Engineer: The target is bacteriohemerythrin from Stenotrophomonas maltophilia: MALLVWQDDLNIGIDVIDQQHRRIIEMLNHLHVAQTSMQRAAVGEVIDEVVDYTMSHFAFEEELMEEAGYPFCAAHKRVHEVFIKRVAEYRLRFQAGEDISDELRTMLSRWLFNHIRGDDQAYADQVKAHLNQFAREHQSGGWLGRTLKRFFG

The starting minibinder is: RSYEELTERAMEIGRRLRSGVPDANVDRFRRAFLEKNTTYYAHVFRWVAQVYSAGDPAAAKLILKLAMKRIVRETGSAQLAEDFRIIFD

Modelled complex:
């Protein structure tokens, strides 16, 4: 089974999110390599990495959508919750000794590409508009804006 | 401080947080967060370093703002959010 290749239509136009998406695809490719290495412990570690990073990525997306006032944030959170439950089911089957690596990688890659192209693309314009507004307002006052000025000089 | 210096500090702090090697700023944050979200904040440090490296100060500020808001929401403590911010001093 071939390695996943980044495609330009996966970019939603928010660089930090696009980089997080690229990182998840890199981790799925790492899972492919690990499953062919004959070391079950290595496969388990990569599954844990995928889950941990994906959960962090989802938490960040959700914070960003809420900050931007995206009206369908709750529905998007539900999509994330369903995915995590599916991954948890595969993780349990793996821990029970079942050989699920090809099935999990196929499910994850198909789900992820569709999710990025649909659900993540849907919030892109509103989040971009908020990021631009945030940049314009970072000097208006408030302790957070002044604190961040020290980091940027 | 240049972007390059801040990026190197953020990457170093993120690495130390993940490895558990003692560091006073990381230890202050870890004492406040003896809980399951340490992995998330290690990812935050990496994301901040990446956007600093890319020259995107708006994204870096937003990432830090969201992390500080999350700390306040989860703990009720503005002091813990300030302890997190100080890691980047």
């Amino acid at each position: 089974m071939a390695l996943l290749v980044w495609q330009d239509d996966l970019n939603i136009g928010i660089d930090v999110i696009d980089q997080q998406h690229r990182r998840i695809i890199e981790m799925l490719n790492h899972l492919h390599v690990a499953q062919t290495s004959m070391q079950r412990a290595a496969v388990g570690e990569v599954i844990d990495e995928v889950v941990d990073y994906t959960m962090s990525h989802f938490a960040f997306e959700e914070e960003l959508m809420e900050e931007a006032g995206y009206p369908f944030c709750a529905a998007h959170k539900r999509v994330h919750e369903v995915f995590i439950k599916r991954v948890a089911e595969y993780r349990l089957r793996f821990q029970a000794g079942e050989d699920i690596s090809d099935e999990l990688r196929t499910m994850l890659s198909r789900w992820l590409f569709n999710h990025i192209r649909g659900d993540d693309q849907a919030y892109a314009d509103q989040v971009k508009a908020h990021l631009n507004q945030f940049a314009r307002e970072h000097q208006s006052g408030g302790w957070l804006g002044r604190t961040l000025k020290r980091f940027f000089g | 401080r240049s972007y390059e210096e801040l990026t190197e500090r953020a990457m170093e702090i993120g690495r130390r947080l993940r490895s558990g090697v003692p560091d006073a700023n990381v230890d202050r944050f870890r004492r406040a967060f003896l809980e399951k979200n340490t992995t998330y904040y290690a990812h935050v440090f990496r994301w901040v370093a990446q956007v600093y490296s890319a020259g995107d100060p708006a994204a870096a500020k937003l990432i830090l703002k969201l992390a500080m808001k999350r700390i306040v929401r989860e703990t009720g403590s503005a002091q813990l959010a300030e302890d997190f911010r100080i890691i980047f001093d």

Analyst: Every structure here, and every gain, loss or neutral effect, is a computational estimate rather than a measurement.

Engineer: Is predicted binding worse or better with His43→Met in the binder?

Analyst: Far worse, by the prediction. On binder helix 3, His43 rests against target Tyr53 and Ser56 and hydrogen-bonds to that serine. Methionine keeps the packing but loses the bond, which suggests that this site needs a polar group as well as bulk. His43 stays.

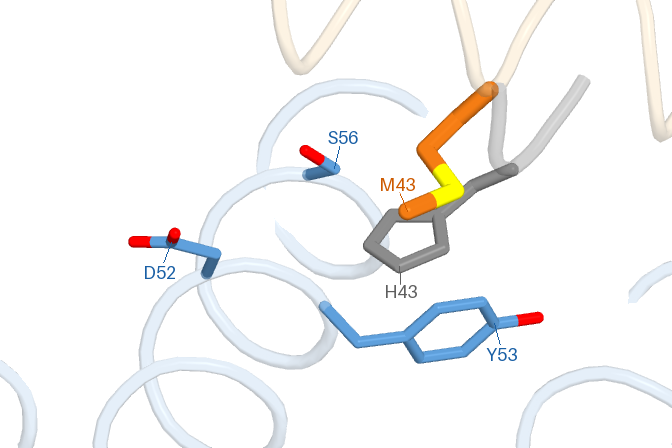
His43→Met beside target Asp52, Tyr53 and Ser56, with the old side chain gray, the new one orange and target residues blue. Throughout, dashed lines are the polar contacts of just the one model drawn; the description keeps to bonds found in a majority of the models.

Engineer: Would Arg85→Tyr disrupt binding?

Analyst: No, modelled binding looks undisturbed. Arg85, on binder helix 5, has no lasting contact with the target. Tyrosine lies against target Arg146 and hydrogen-bonds to it, but the binder shifts and its Lys61 nears that same positive charge. The effects may cancel, and the substitution is not kept.

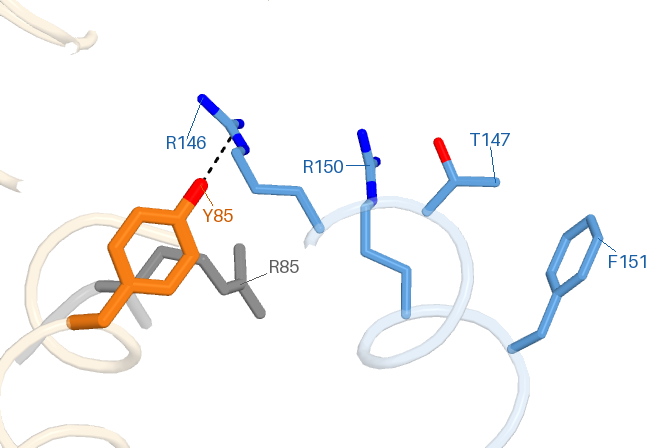
Arg85→Tyr with target Arg146, Thr147, Arg150 and Phe151.

Engineer: Should the candidate with Trp47→Phe and Leu66→Ala be considered a downgrade?

Analyst: Yes, a large predicted downgrade. Binder Trp47 touches target Gln20, Tyr53, Ser56, His57 and Phe60, while Leu66, on binder helix 4, meets target Glu63, Leu64 and Glu67. With both made smaller, no reliable bound arrangement emerges. Lost packing is a plausible cause, though neither substitution can be blamed alone.

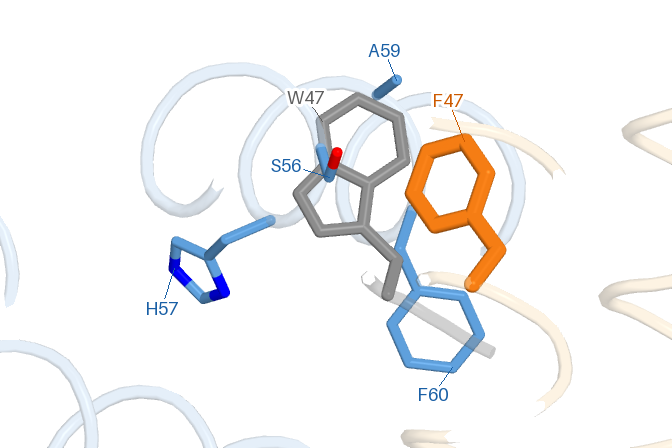
Trp47→Phe near target Ser56, His57, Ala59 and Phe60, with the old binder laid onto the new pose.

Engineer: Is the Arg70→Leu candidate going to bind worse?

Analyst: Yes, it is expected to bind far worse. Arg70, on binder helix 4, lies along target Glu63 and forms a salt bridge with it. Leucine cannot pair with that carboxylate, and the binder's placement becomes uncertain, so the charge pairing probably matters.

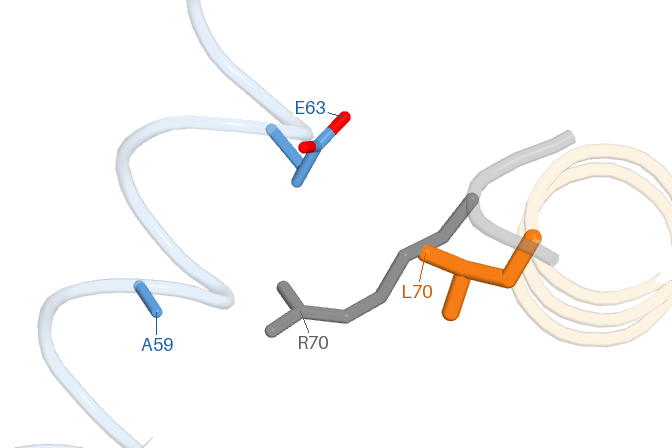
Arg70→Leu with target Ala59 and Glu63.

Engineer: If Trp47→His were adopted, would it be worth keeping?

Analyst: No, computed binding declines sharply. The smaller ring gives up tryptophan's broad packing and its hydrogen bond to target Tyr53. The binder sits differently, with histidine bonding to target Asp15 and Gln19 instead. The starting design remains the best so far.

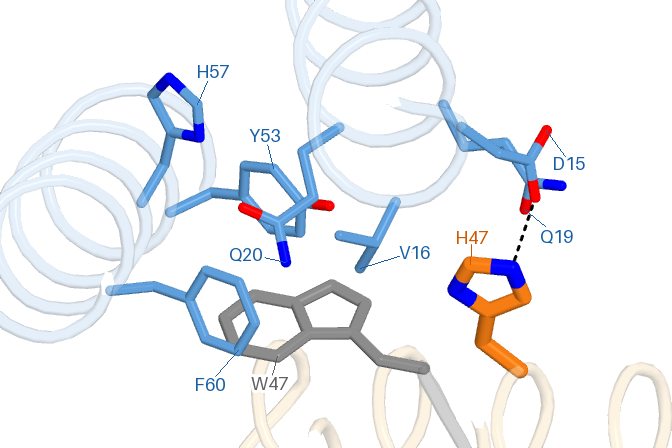
Trp47→His among target Asp15, Val16, Gln19, Tyr53 and Phe60.

Engineer: Is binding worse or better with Thr39→Ser?

Analyst: Better, in the prediction. On binder helix 3, threonine simply leans on target Asp52, whereas serine hydrogen-bonds to it. Binder His43 also switches its hydrogen bond from target Ser56 to Asp52. Removing the methyl group may let both side chains reach the carboxylate. Ser39 is carried forward.

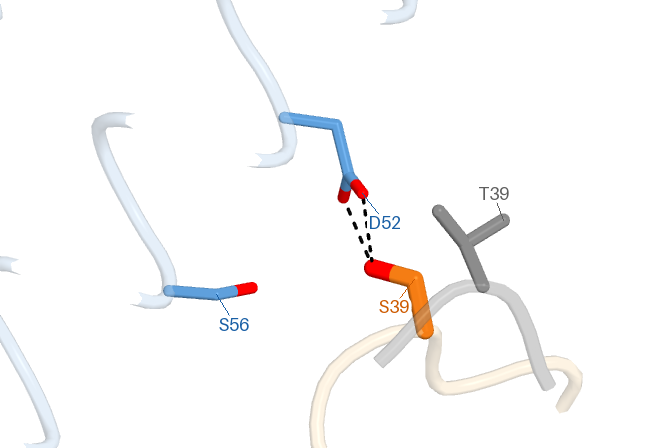
Thr39→Ser with target Asp52 and Ser56.

Engineer: With Ser39 in the binder, would Trp47→His disrupt binding?

Analyst: No, here predicted binding looks about the same. The pose shifts, but histidine keeps the hydrogen bond to target Tyr53, adds one to Gln20 and still touches Val16. Perhaps the new bonds to target Asp52 make a smaller ring tolerable, so a substitution's cost can depend on the rest of the binder. With no gain, Trp47 stays.

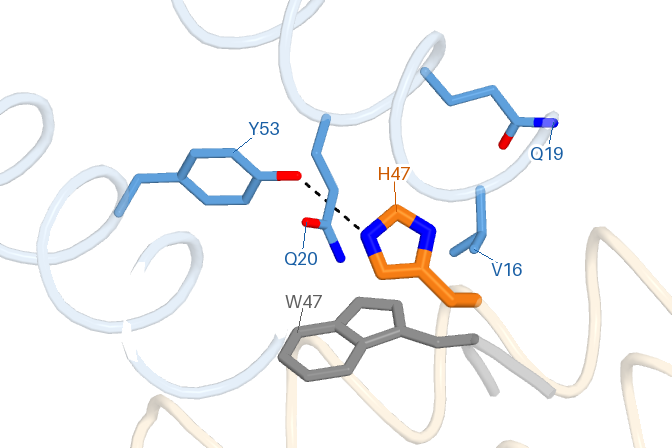
Trp47→His near target Val16, Gln19, Gln20 and Tyr53, with the old binder laid onto the new pose.

Engineer: Is Lys61→Leu with Ile63→Thr a downgrade from the best design so far?

Analyst: No, a large predicted upgrade. Both sit on binder helix 4. Lys61 touches target Phe134 and Leu144 and bonds to the Gln139 backbone; leucine instead nestles against Phe134 and His138, rings that plausibly suit a nonpolar neighbor. Threonine keeps isoleucine's contact with target Phe60 but not Val16. As the binder shifts, its Ala59 reaches target Leu131 and its Lys65 reaches target Phe134. The credit cannot be divided, and both substitutions are kept.

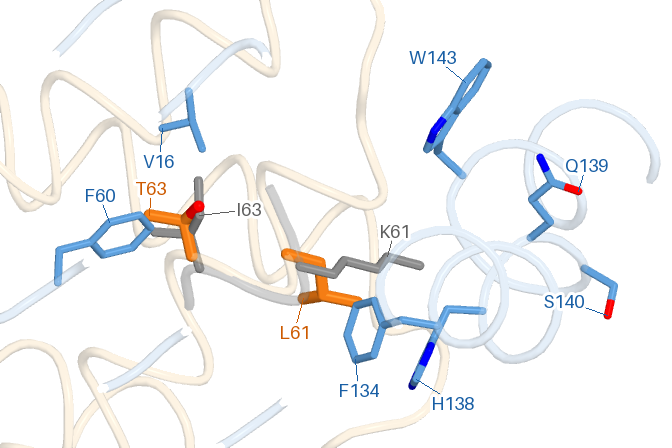
Lys61→Leu and Ile63→Thr with target Val16, Phe60, Phe134, His138 and Gln139.

Engineer: Is the Asp56→Ile candidate going to bind worse?

Analyst: No, about equally, as modelled. Asp56, in a binder loop, only grazes target Leu131. Isoleucine meets target Asp15, and a shift brings binder Pro57 and Ala58 against target Trp143. The added contacts bring no clear benefit, so Asp56 stays.

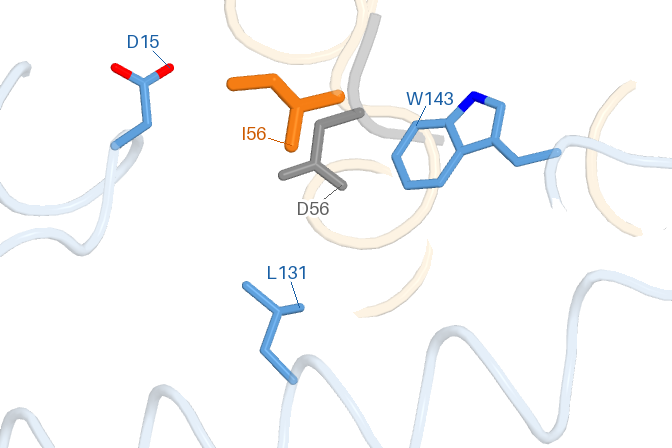
Asp56→Ile with target Asp15, Leu131 and Trp143.

Engineer: Would Tyr40→Asn be worth keeping for binding purposes?

Analyst: Not especially; predicted binding barely changes. Tyr40, on binder helix 3, covers target Ser56 and Ala59 and hydrogen-bonds to Glu63. Asparagine bonds to target Ser56 instead, which may compensate, even as binder Arg73 loses its salt bridge to target Glu63. Tyr40 is retained.

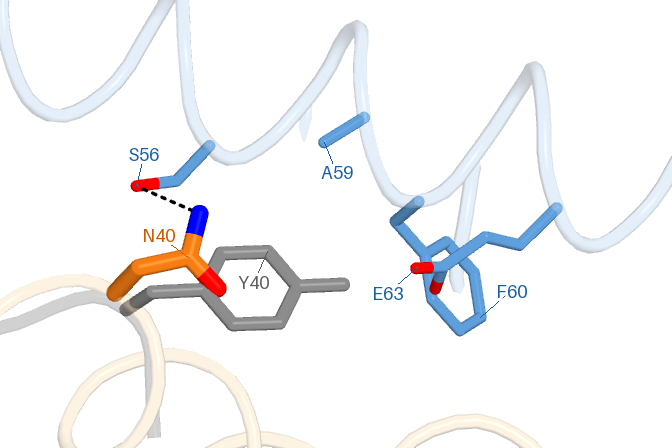
Tyr40→Asn with target Ser56, Ala59, Phe60 and Glu63.

Engineer: Is binding worse or better with Val51→Ser?

Analyst: Slightly better, by the estimate. Val51, on binder helix 3, sits against target Val16, which serine hardly reaches. Elsewhere, binder Leu62 gains contact with target Leu64, while binder Arg18 approaches the like-charged target Arg146. These mixed changes do not clearly explain the small gain. Ser51 joins the best design so far.

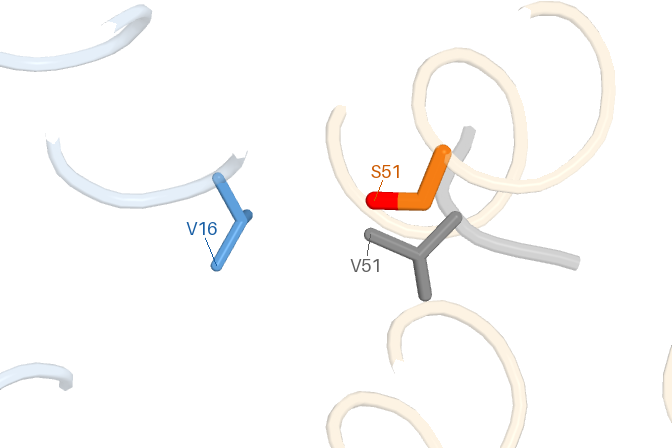
Val51→Ser with target Val16.

Engineer: Would Arg73→Asn disrupt binding?

Analyst: No, computed binding holds about level. Asparagine, on binder helix 4, loses arginine's salt bridge to target Glu63 and finds no steady partner. That bridge seems dispensable, perhaps because binder Arg70 already pairs with the same glutamate. The substitution is not adopted.

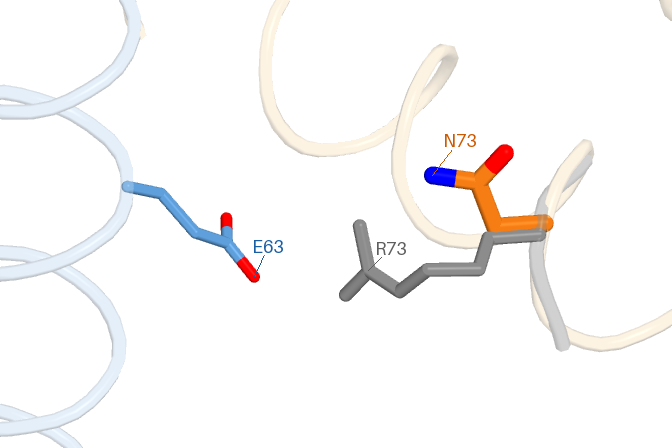
Arg73→Asn with target Glu63.

Engineer: Should we count Thr63→Ile with Lys65→Arg as a downgrade?

Analyst: Yes, a large one in the prediction. Locally little changes: binder position 63 still touches target Phe60, and position 65 still pairs with target Glu67 and meets Phe134. But the binder shifts, losing the hydrogen bonds from its Ser39 to target Asp52 and its Tyr40 to target Glu63. Those losses may explain the drop, and either substitution could be responsible.

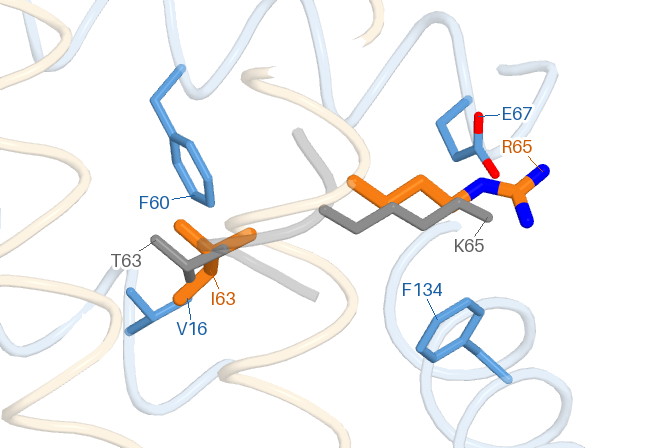
Lys65→Arg and Thr63→Ile with target Val16, Phe60, Glu67 and Phe134.

Engineer: Is the candidate with Ala58→Val and Arg85→Leu going to bind worse?

Analyst: Yes, far worse, as modelled. On binder helix 4, valine adds target Phe134 to alanine's contact with Ala135. Leucine reaches target Leu144 and Leu148, where arginine has no stable partner. Binder Arg46 also nears target Arg23, a possible repulsion, but the contacts do not readily explain so large a loss.

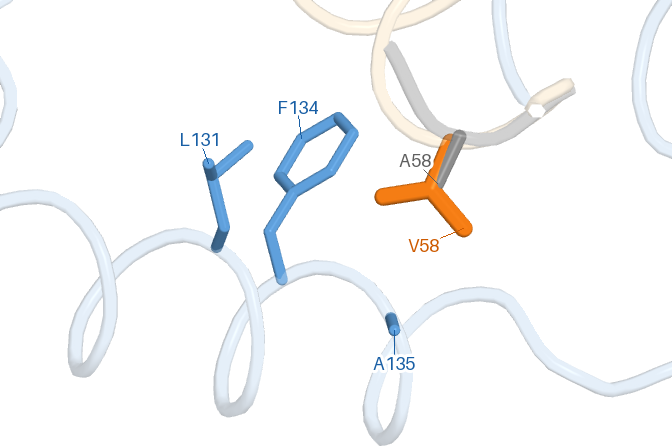
Ala58→Val with target Leu131, Phe134 and Ala135.

Engineer: If Thr63→Met and Leu66→Trp were adopted, would they be worth keeping?

Analyst: No, predicted binding falls steeply. Binder Thr63 and Leu66 both meet target Phe60, and the leucine also fits against target Glu63, Leu64 and Glu67. With both enlarged, the binder cannot be placed with confidence. Crowding is a reasonable guess, though the pair's effects are not separated.

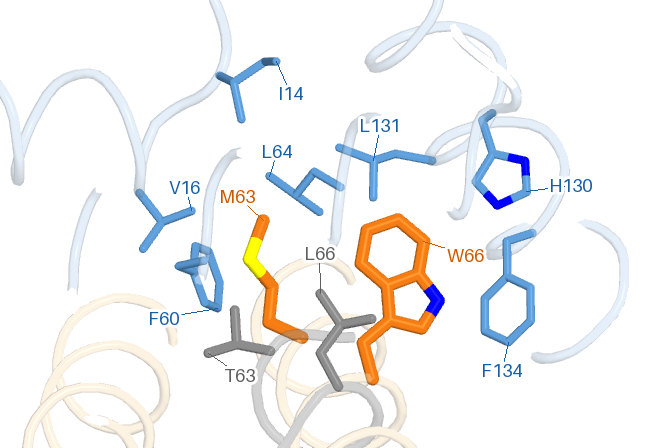
Leu66→Trp and Thr63→Met among target Val16, Phe60, Leu64, Leu131 and Phe134.

Engineer: Is binding worse or better with Gly20→Val and Phe88→Gln?

Analyst: Worse, by the prediction. Binder loop position 20 has no steady target contact either way, and on helix 5 glutamine loses phenylalanine's faint touch on target His138. The binder moves, parting its Tyr40 from target Glu63 as a hydrogen-bond partner and its Leu61 from target His138. Valine might restrict a loop that needs glycine's flexibility, but the cause is unresolved.

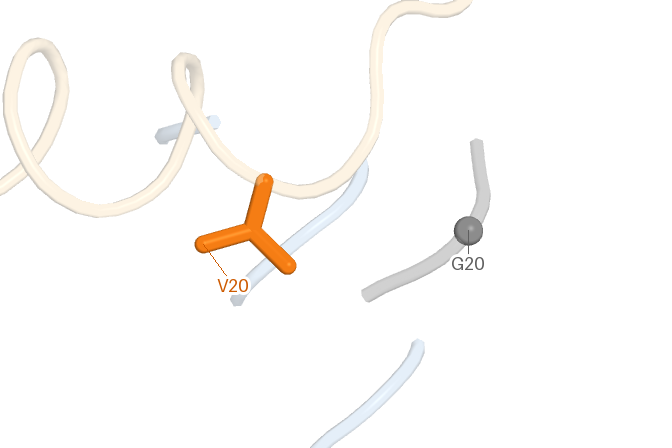
Gly20→Val, with the old binder laid onto the new pose and no target residue near enough to draw.

Engineer: Would Ser19→Ile with His43→Tyr disrupt binding?

Analyst: Yes, modelled binding weakens. Binder loop position 19 trades a glancing contact with target Trp143 for one with Arg150. Tyrosine keeps histidine's hydrogen bond to target Asp52 and its packing against Tyr53 and Ser56, and now presses on Asp52 too. The contacts offer no clear reason for the decline, and neither substitution is kept.

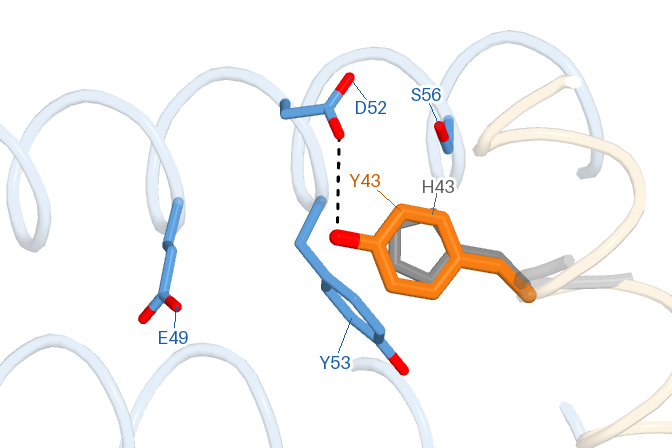
His43→Tyr with target Glu49, Asp52, Tyr53 and Ser56.

Engineer: Is Ala59→Thr a downgrade from the best design so far?

Analyst: Yes, a predicted downgrade. Ala59, on binder helix 4, just brushes target Leu131. Threonine reaches target Val16, but binder Leu61 loses target His138 and binder Leu62 loses target Leu64. The branched side chain may nudge the helix out of its better fit.

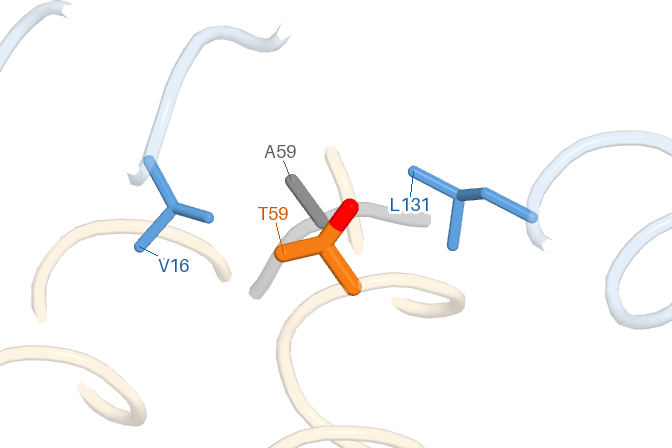
Ala59→Thr with target Val16 and Leu131.

Engineer: Which design is best overall?

Analyst: The one carrying Thr39→Ser, Val51→Ser, Lys61→Leu and Ile63→Thr. It is predicted to bind far better than the start, with a confidently modelled interface.

Its sequence is: RSYEELTERAMEIGRRLRSGVPDANVDRFRRAFLEKNTSYYAHVFRWVAQSYSAGDPAAALLTLKLAMKRIVRETGSAQLAEDFRIIFD

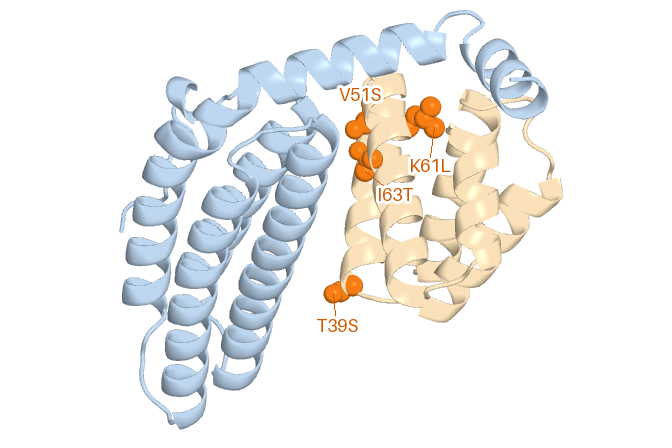
The whole final complex, with the target pale blue, the binder pale orange and side chains that differ from the start as orange spheres.

Engineer: What does this target want from a binder?

Analyst: The predictions favor an interface carried by binder helices 3 and 4. On helix 3, they favor Ser39 and His43 as hydrogen-bond partners for target Asp52, and a ring at 47 that can bond to target Tyr53. Tryptophan serves there in both settings, histidine only alongside binder Ser39. Serine has a slight edge over valine at 51.

On helix 4, they favor leucines at 61, 62 and 66 against the patch formed by target Phe60, Leu64, Leu131 and Phe134, with threonine at 63 and alanine at 59. Binder Leu61 and Thr63 are supported only as a pair. Positive side chains face the acidic edge: binder Arg70 pairs with target Glu63, and binder Lys65 and Lys69 with target Glu67. Binder positions 40, 56, 73 and 85 each tolerate the single substitution tried.

The predictions argue against making binder position 43 or 70 nonpolar, putting threonine at 59, shrinking 47 and 66 together, or enlarging 63 together with 65 or 66. They also disfavor valine at 58 combined with leucine at 85, despite the extra nonpolar contact.